# Fitting a minibinder to a YCII-related domain

A surface that mixes oily side chains with charged ones poses a double problem: a binder must shield the first kind from water without leaving the second buried and unpaired. The site considered here, on a bacterial YCII-related domain-containing protein, was such a surface, and the binder was a helical minibinder of 79 residues.

Target sequence: METTHVLYLATPPRPSFYMDATPEEYAVIEQHFAFLDGLRQQGKLVLAGPALDGAFGVAILKITDLDEARTIVATDPAVVTGLFTPSLHPLSLGPVTP

Starting binder: SQAELVEELERRIRRELGRSFKEIFNDFMEEHGDAFTPLERFLLFTDMFWFYVDVLRANGLLSAAEAEEERRRARRRRR

Folding the sequences together gives this model.
């Protein structure tokens, strides 16, 4: 079974986070978005966005090596600070066009 | 309307490229934040951050966040 992508789920520290993030948390979110933009510039980010129910943020990574994805996500400022709890899931996506 | 306010924020971003995104966004929310729910403010922050980075890049400017990410990646590779 071939990994084509990695799903990165970023769980916020509380269900209400998108409604009540503090200024300090917004500062980390800005760094997190800069991290994602860096991946976008490398061609490694397919899409990203928050689940509107507050459950998690989603990023689909164009990375086929799960260990590489783990290493990269460990450097996300939101993971480093402990703001988001990461969950990584290898995907085999069928009719995905670049 | 919210659409008009978003266009005004975009205009500010284009005019104030010497300022950080945080400064521009916080000033805008002090003036107009009441027009948005807390969730809408969060989503606008995300959308406008992507817009800001794209505008800086189109003008040959790098955001502080991109510069920091590049330094972080370089440090990681050197270990």
């Amino acid at each position: 079974m071939e990994t084509t992508h990695v799903l990165y789920l970023a769980t916020p520290p509380r269900p209400s986070f998108y409604m009540d993030a503090t200024p300090e948390e917004y500062a980390v979110i800005e760094q997190h978005f800069a991290f994602l933009d860096g991946l976008r510039q490398q061609g490694k980010l397919v899409l990203a966005g928050p689940a509107l129910d507050g459950a998690f943020g989603v990023a689909i990574l164009k990375i086929t090596d799960l260990d590489e994805a783990r290493t990269i996500v460990a450097t996300d400022p939101a993971v480093v600070t402990g703001l988001f709890t990461p969950s990584l899931h290898p995907l085999s996506l069928g009719p995905v066009t670049p | 309307s919210q659409a008009e306010l978003v266009e005004e924020l975009e205009r500010r971003i284009r005019r104030e490229l010497g300022r950080s995104f945080k400064e521009i966004f916080n000033d805008f929310m002090e003036e107009h934040g009441d027009a948005f729910t807390p969730l809408e403010r969060f989503l606008l922050f995300t959308d406008m951050f992507w817009f800001y980075v794209d505008v800086l890049r189109a003008n040959g400017l790098l955001s502080a966040a991109e510069a920091e990410e590049e330094r972080r990646r370089a440090r990681r590779r050197r270990r």

Each variant was made from the best design so far and compared with it. All structures and binding effects came from computation rather than measurement. Target residues are labelled as such below, and all others belong to the binder.

## Helix 4 and the charged residues of helix 3

The mutation R72M replaced a helix 4 arginine that had no steady contact with the target. The variant's affinity was estimated to be lower than that of the starting design. It could not be placed reliably on the target, and the contacts did not explain the loss.

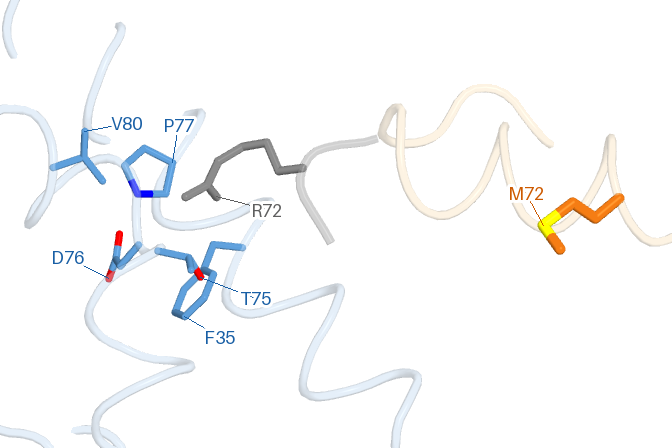
R72M is overlaid on the earlier pose, with the old side chain gray, the new one orange and target residues, including F35, D76 and P77, blue. The close-ups each come from a single predicted structure, whose polar contacts are dashed; some don't hold up in repeat predictions, and the text doesn't count them.

R72L came together with R41K, at a helix 3 arginine that only grazed target Y26. This variant was expected to bind less tightly than the starting design. Its placement was also uncertain, and the effects of the two mutations could not be separated.

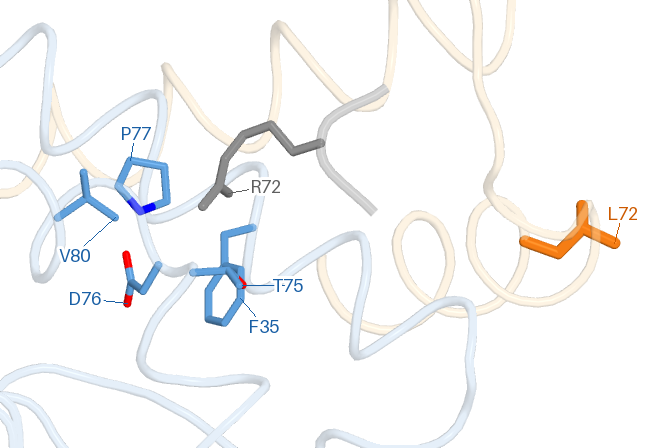
R72L is overlaid on the earlier pose, with target F35, D76 and P77.

D54F altered an aspartate that formed a salt bridge with target R40, while R73V altered an arginine that lay against target Q42 and hydrogen-bonded to it. Carrying both, the binder was predicted to attach far less firmly. No dependable complex emerged. Neither new side chain could make the old polar bonds, so either might have been responsible.

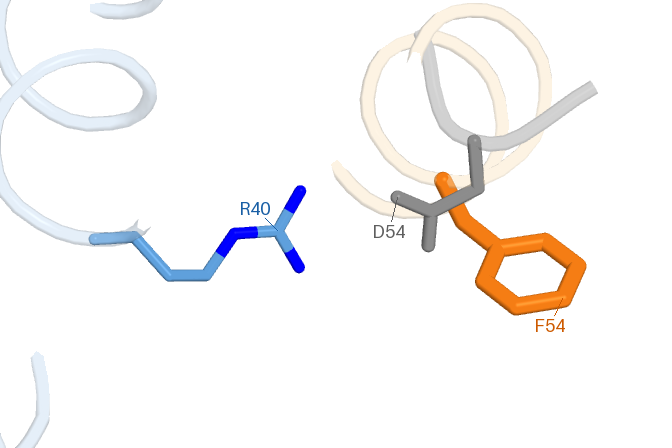
D54F is overlaid on the earlier pose, with target R40.

## The aromatic middle of helix 3

F45H changed a phenylalanine that nestled among target Y26, I29, E30 and F33. The mutation was predicted to render the binder less potent at binding than the starting design. Histidine still touched target Y26 and E30 and hydrogen-bonded to the latter, but lost the other two partners. The binder shifted, with F42 exchanging target P50 for target F17, and F49 leaving target A34. The new bond probably could not repay the lost nonpolar packing.

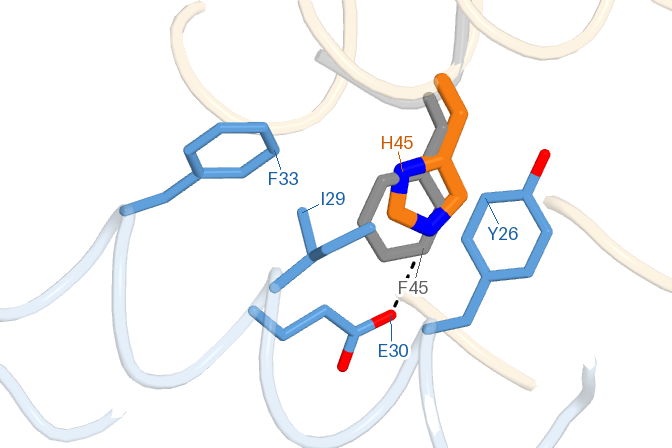
F45H is shown with target Y26, I29, E30 and F33.

W50S put serine in place of a tryptophan that rested on target L36, D37 and R40. The variant's affinity was estimated to be far lower than that of the starting design. No reliable binding arrangement was found, plausibly because serine could cover little of the surface spanned by the indole ring.

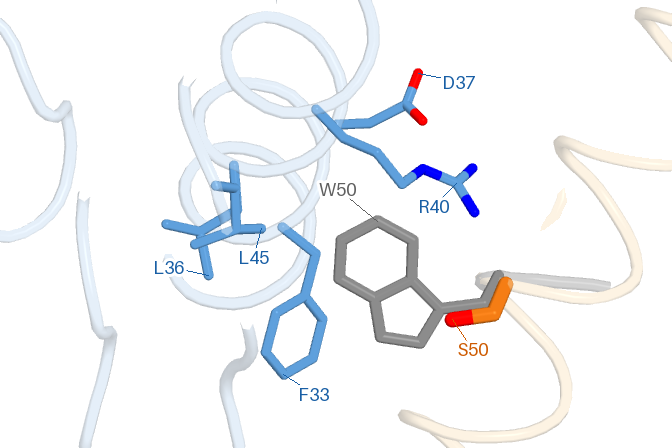
W50S is overlaid on the earlier pose, with target F33, L36, D37 and R40.

F45I substituted a branched hydrocarbon for the ring lying among target Y26, I29, E30 and F33. This variant was expected to bind far less tightly than the starting design, and its position on the target was unresolved. Together with the histidine result, this suggested that the site needed a side chain both flat and nonpolar.

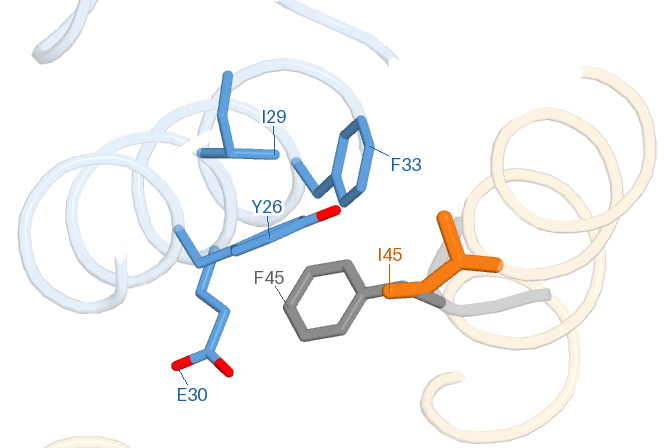
F45I is shown with target Y26, I29, E30 and F33.

W50I introduced isoleucine where tryptophan met target L36, D37 and R40. Carrying it, the binder was predicted to attach far less firmly, again without a trustworthy placement. Since a polar and a nonpolar replacement both fared badly, the breadth of tryptophan probably mattered.

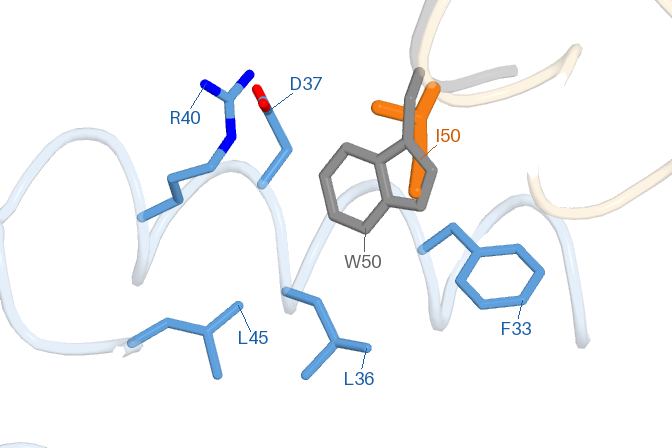
W50I is shown with target F33, L36, D37 and R40.

## Helix 2 and the first turns of helix 3

K22L changed a helix 2 lysine that just brushed target E30. The mutation was predicted to make the binder more potent at binding, and this variant became the best design so far. Leucine settled against target A27, whose methyl group likely suited a hydrocarbon neighbour better than a charged one.

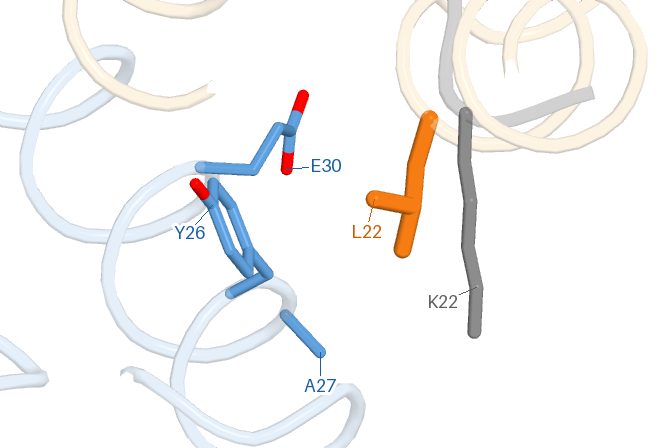
K22L is shown with target Y26, A27 and E30.

F42I replaced a phenylalanine that contacted target Y18, Y26, I29 and P50, with a backbone hydrogen bond to target Y26. The variant's affinity was estimated to be far lower than that of the best design so far. Isoleucine reached only the two tyrosines, and the binder shifted. Although W50 gained target L45, L22 lost target A27, F45 lost target I29, and T46 lost target F33. The ring seemed to help seat the whole interface.

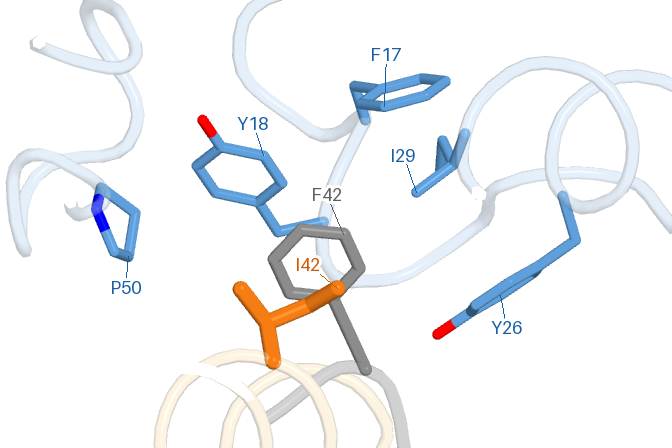
F42I is shown with target F17, Y18, Y26, I29 and P50.

L39R changed a leucine in only glancing contact with target Y18 and M19. The variant was expected to bind more tightly than the best design so far, so L39R was carried forward alongside K22L. Arginine hydrogen-bonded to the backbone of target L52. Nearby, L43 gained target Y18 and P50, while F42 traded target P50 for target F17. A long hydrogen-bond donor apparently made better use of this position, perhaps helped by the repacking.

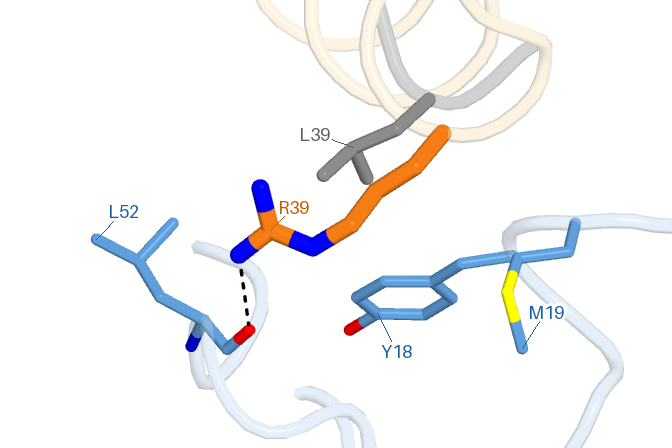
L39R is shown with target Y18, M19 and L52.

L22R and P38I were made together. L22 had touched target A27 and, in the current design, made a backbone hydrogen bond to target E30, while P38 had leaned on target M19. Carrying both mutations, the binder was predicted to attach far less firmly. It had no well-defined placement. Restoring charge at position 22 or removing proline near the start of helix 3 could each have contributed.

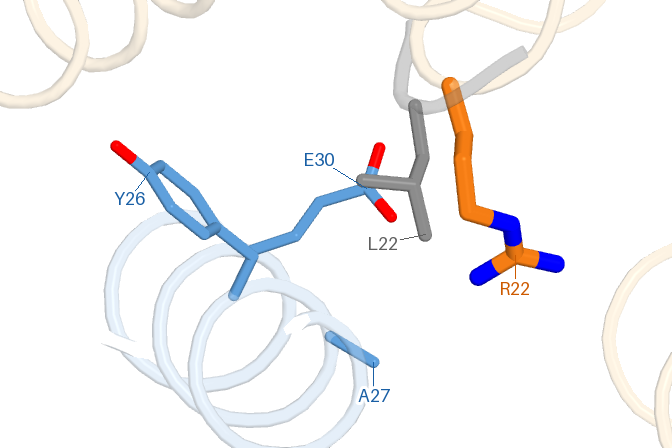
L22R is overlaid on the earlier pose, with target Y26, A27 and E30.

L22D alone changed the same leucine beside target A27 and E30. It was predicted to leave the binder less potent at binding than the best design so far. Aspartate gave up the leucine's contacts and brought its negative charge close to target E30, making repulsion a likely cause.

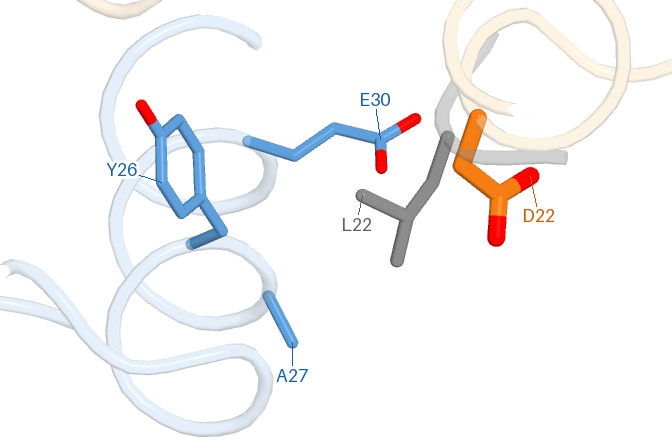
L22D is shown with target Y26, A27 and E30.

R41V replaced the arginine that skimmed target Y26. The variant's affinity was estimated to be far lower than that of the best design so far. Valine made no lasting target contact, and the backbone bond from L22 to target E30 disappeared. These changes hardly explained so large a loss, though valine's low preference for helices might have played a part.

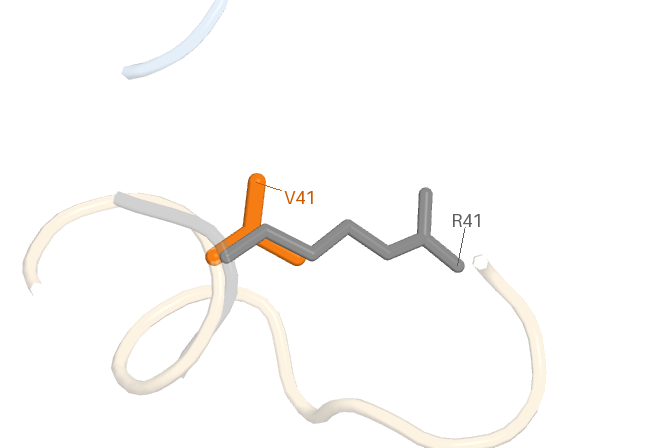
R41V is shown with the old binder overlaid on the new pose and no target residue near enough to draw.

F42D put a carboxylate where the ring now met target F17, Y18, Y26 and I29. This variant was expected to bind far less tightly than the best design so far. No convincing complex was obtained. As with isoleucine, aromatic surface was removed, and burying a charge probably added a further cost.

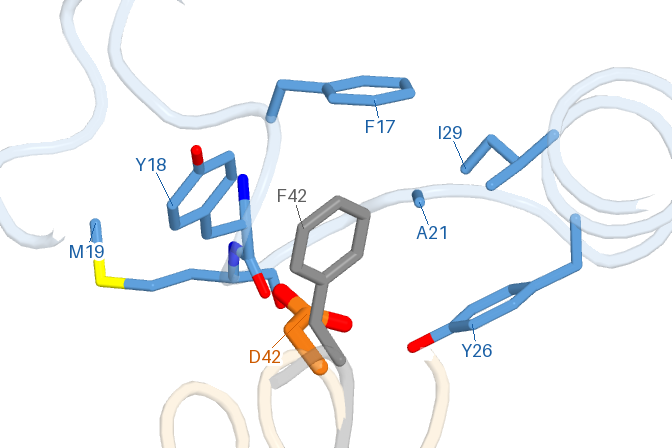
F42D is overlaid on the earlier pose, with target F17, Y18, Y26 and I29.

F45H was then made in the design containing L22 and R39, where F45 touched target Y26, I29 and E30. Carrying it, the binder was predicted to attach far less firmly. Histidine contacted target Y26, E30 and F33 and hydrogen-bonded to that glutamate, while L22 lost its backbone bond to it. Both histidine variants gave up target I29, consistent with a need for nonpolar packing there.

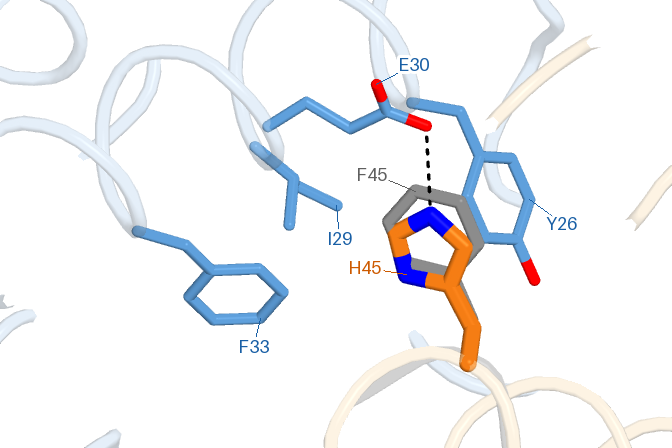
F45H is shown among target Y26, I29, E30 and F33.

## The later turns of helix 3 and their surroundings

R57Y changed an arginine that formed a salt bridge with target D37 and touched target Q41, but also sat near the like charge of target R40. The mutation was predicted to render the binder less potent at binding than the best design so far. Tyrosine hydrogen-bonded to target D37 and Q41, and R39 gained contact with target M19. The salt bridge was apparently worth more than these gains and the relief of repulsion.

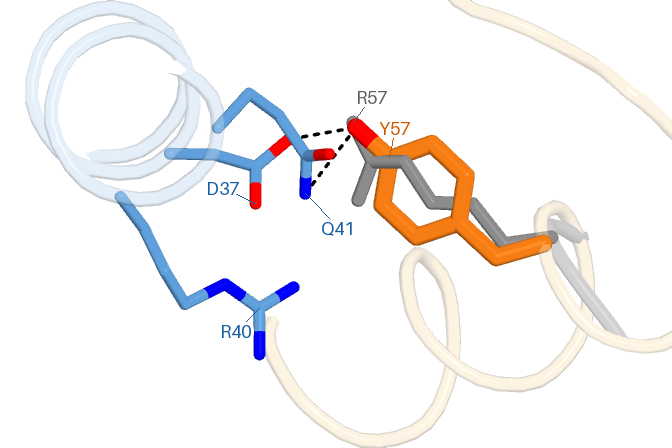
R57Y is shown with target D37, R40 and Q41.

V53K replaced a valine lying against target D37. The variant's affinity was estimated to be close to that of the best design so far, and the mutation was not kept. Lysine preserved the contact and added a salt bridge to target D37. The cost of ordering a flexible side chain may have cancelled the benefit, especially as R57 already paired with that aspartate.

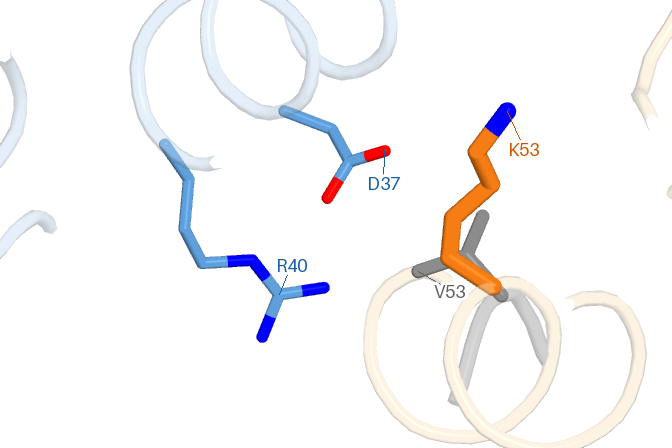
V53K is shown with target D37 and R40.

V53S changed the same valine beside target D37 and came with E68Q, at a helix 4 glutamate without a steady target partner. This variant was expected to bind more tightly than the best design so far, and both mutations were kept. Serine hydrogen-bonded to target D37, while Q68 remained out of contact. A short hydroxyl side chain plausibly suited the carboxylate, but removing a negative charge at position 68 might also have helped, and neither mutation was tested alone.

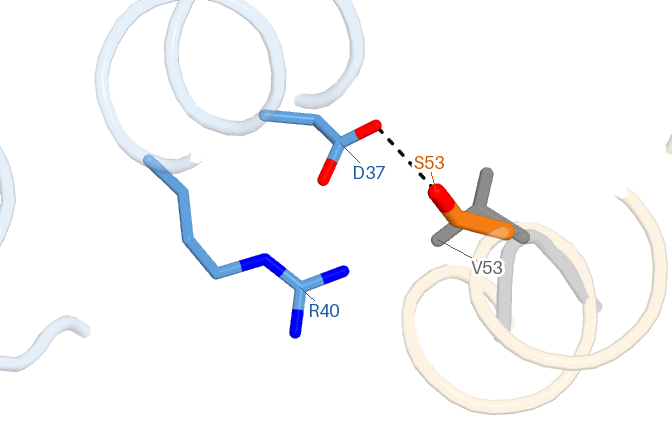
V53S is shown with target D37 and R40.

D47E lengthened a helix 3 aspartate that had no persistent contact with the target. Carrying it, the binder was predicted to attach about as firmly as before, and the mutation was not retained. Glutamate likewise found no partner, so keeping the same charge there probably changed little.

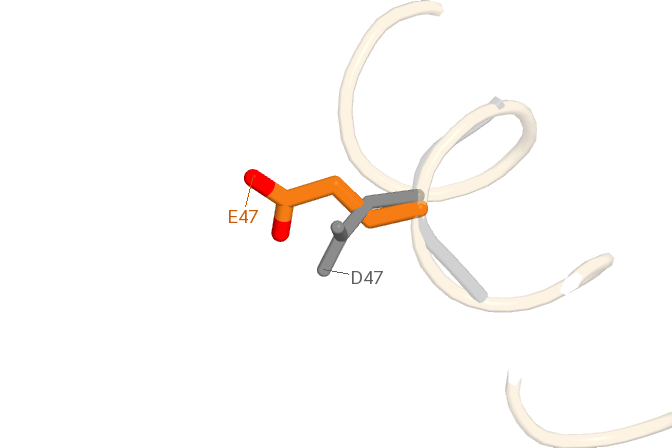
D47E is shown with no target residue near enough to draw.

## The interface as a whole

The best design overall carried K22L, L39R, V53S and E68Q. Its predicted binding was far better than that of the starting design, and its interface was modelled with confidence.

Final binder: SQAELVEELERRIRRELGRSFLEIFNDFMEEHGDAFTPRERFLLFTDMFWFYSDVLRANGLLSAAEAQEERRRARRRRR

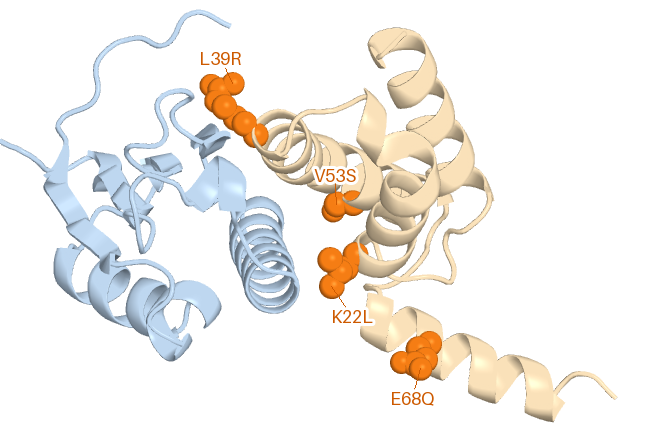
The final complex is shown with the target pale blue, the binder pale orange and the side chains that differ from the start as orange spheres.

The predictions favored an aromatic core on helix 3: F42 against target F17, Y18, Y26 and I29, F45 against target Y26, I29 and E30, and W50 across target F33, L36, D37 and R40. L43, T46 and F49 filled out this face, although they were never varied.

Around that core, they favored nonpolar leucine at position 22 beside target A27, arginine at 39 reaching the backbone of target L52, and arginine at 57 paired with target D37. Serine at 53 was favored in combination with glutamine at 68. D54 supplied a salt bridge to target R40, though its separate value was not established.

The predictions argued against smaller or more polar side chains at 42, 45 and 50, an acid at 22 beside target E30, and trading the salt bridge at 57 for neutral hydrogen bonds. They also favored keeping R41 and R72, whose scant contact with the target did not make them safe to replace.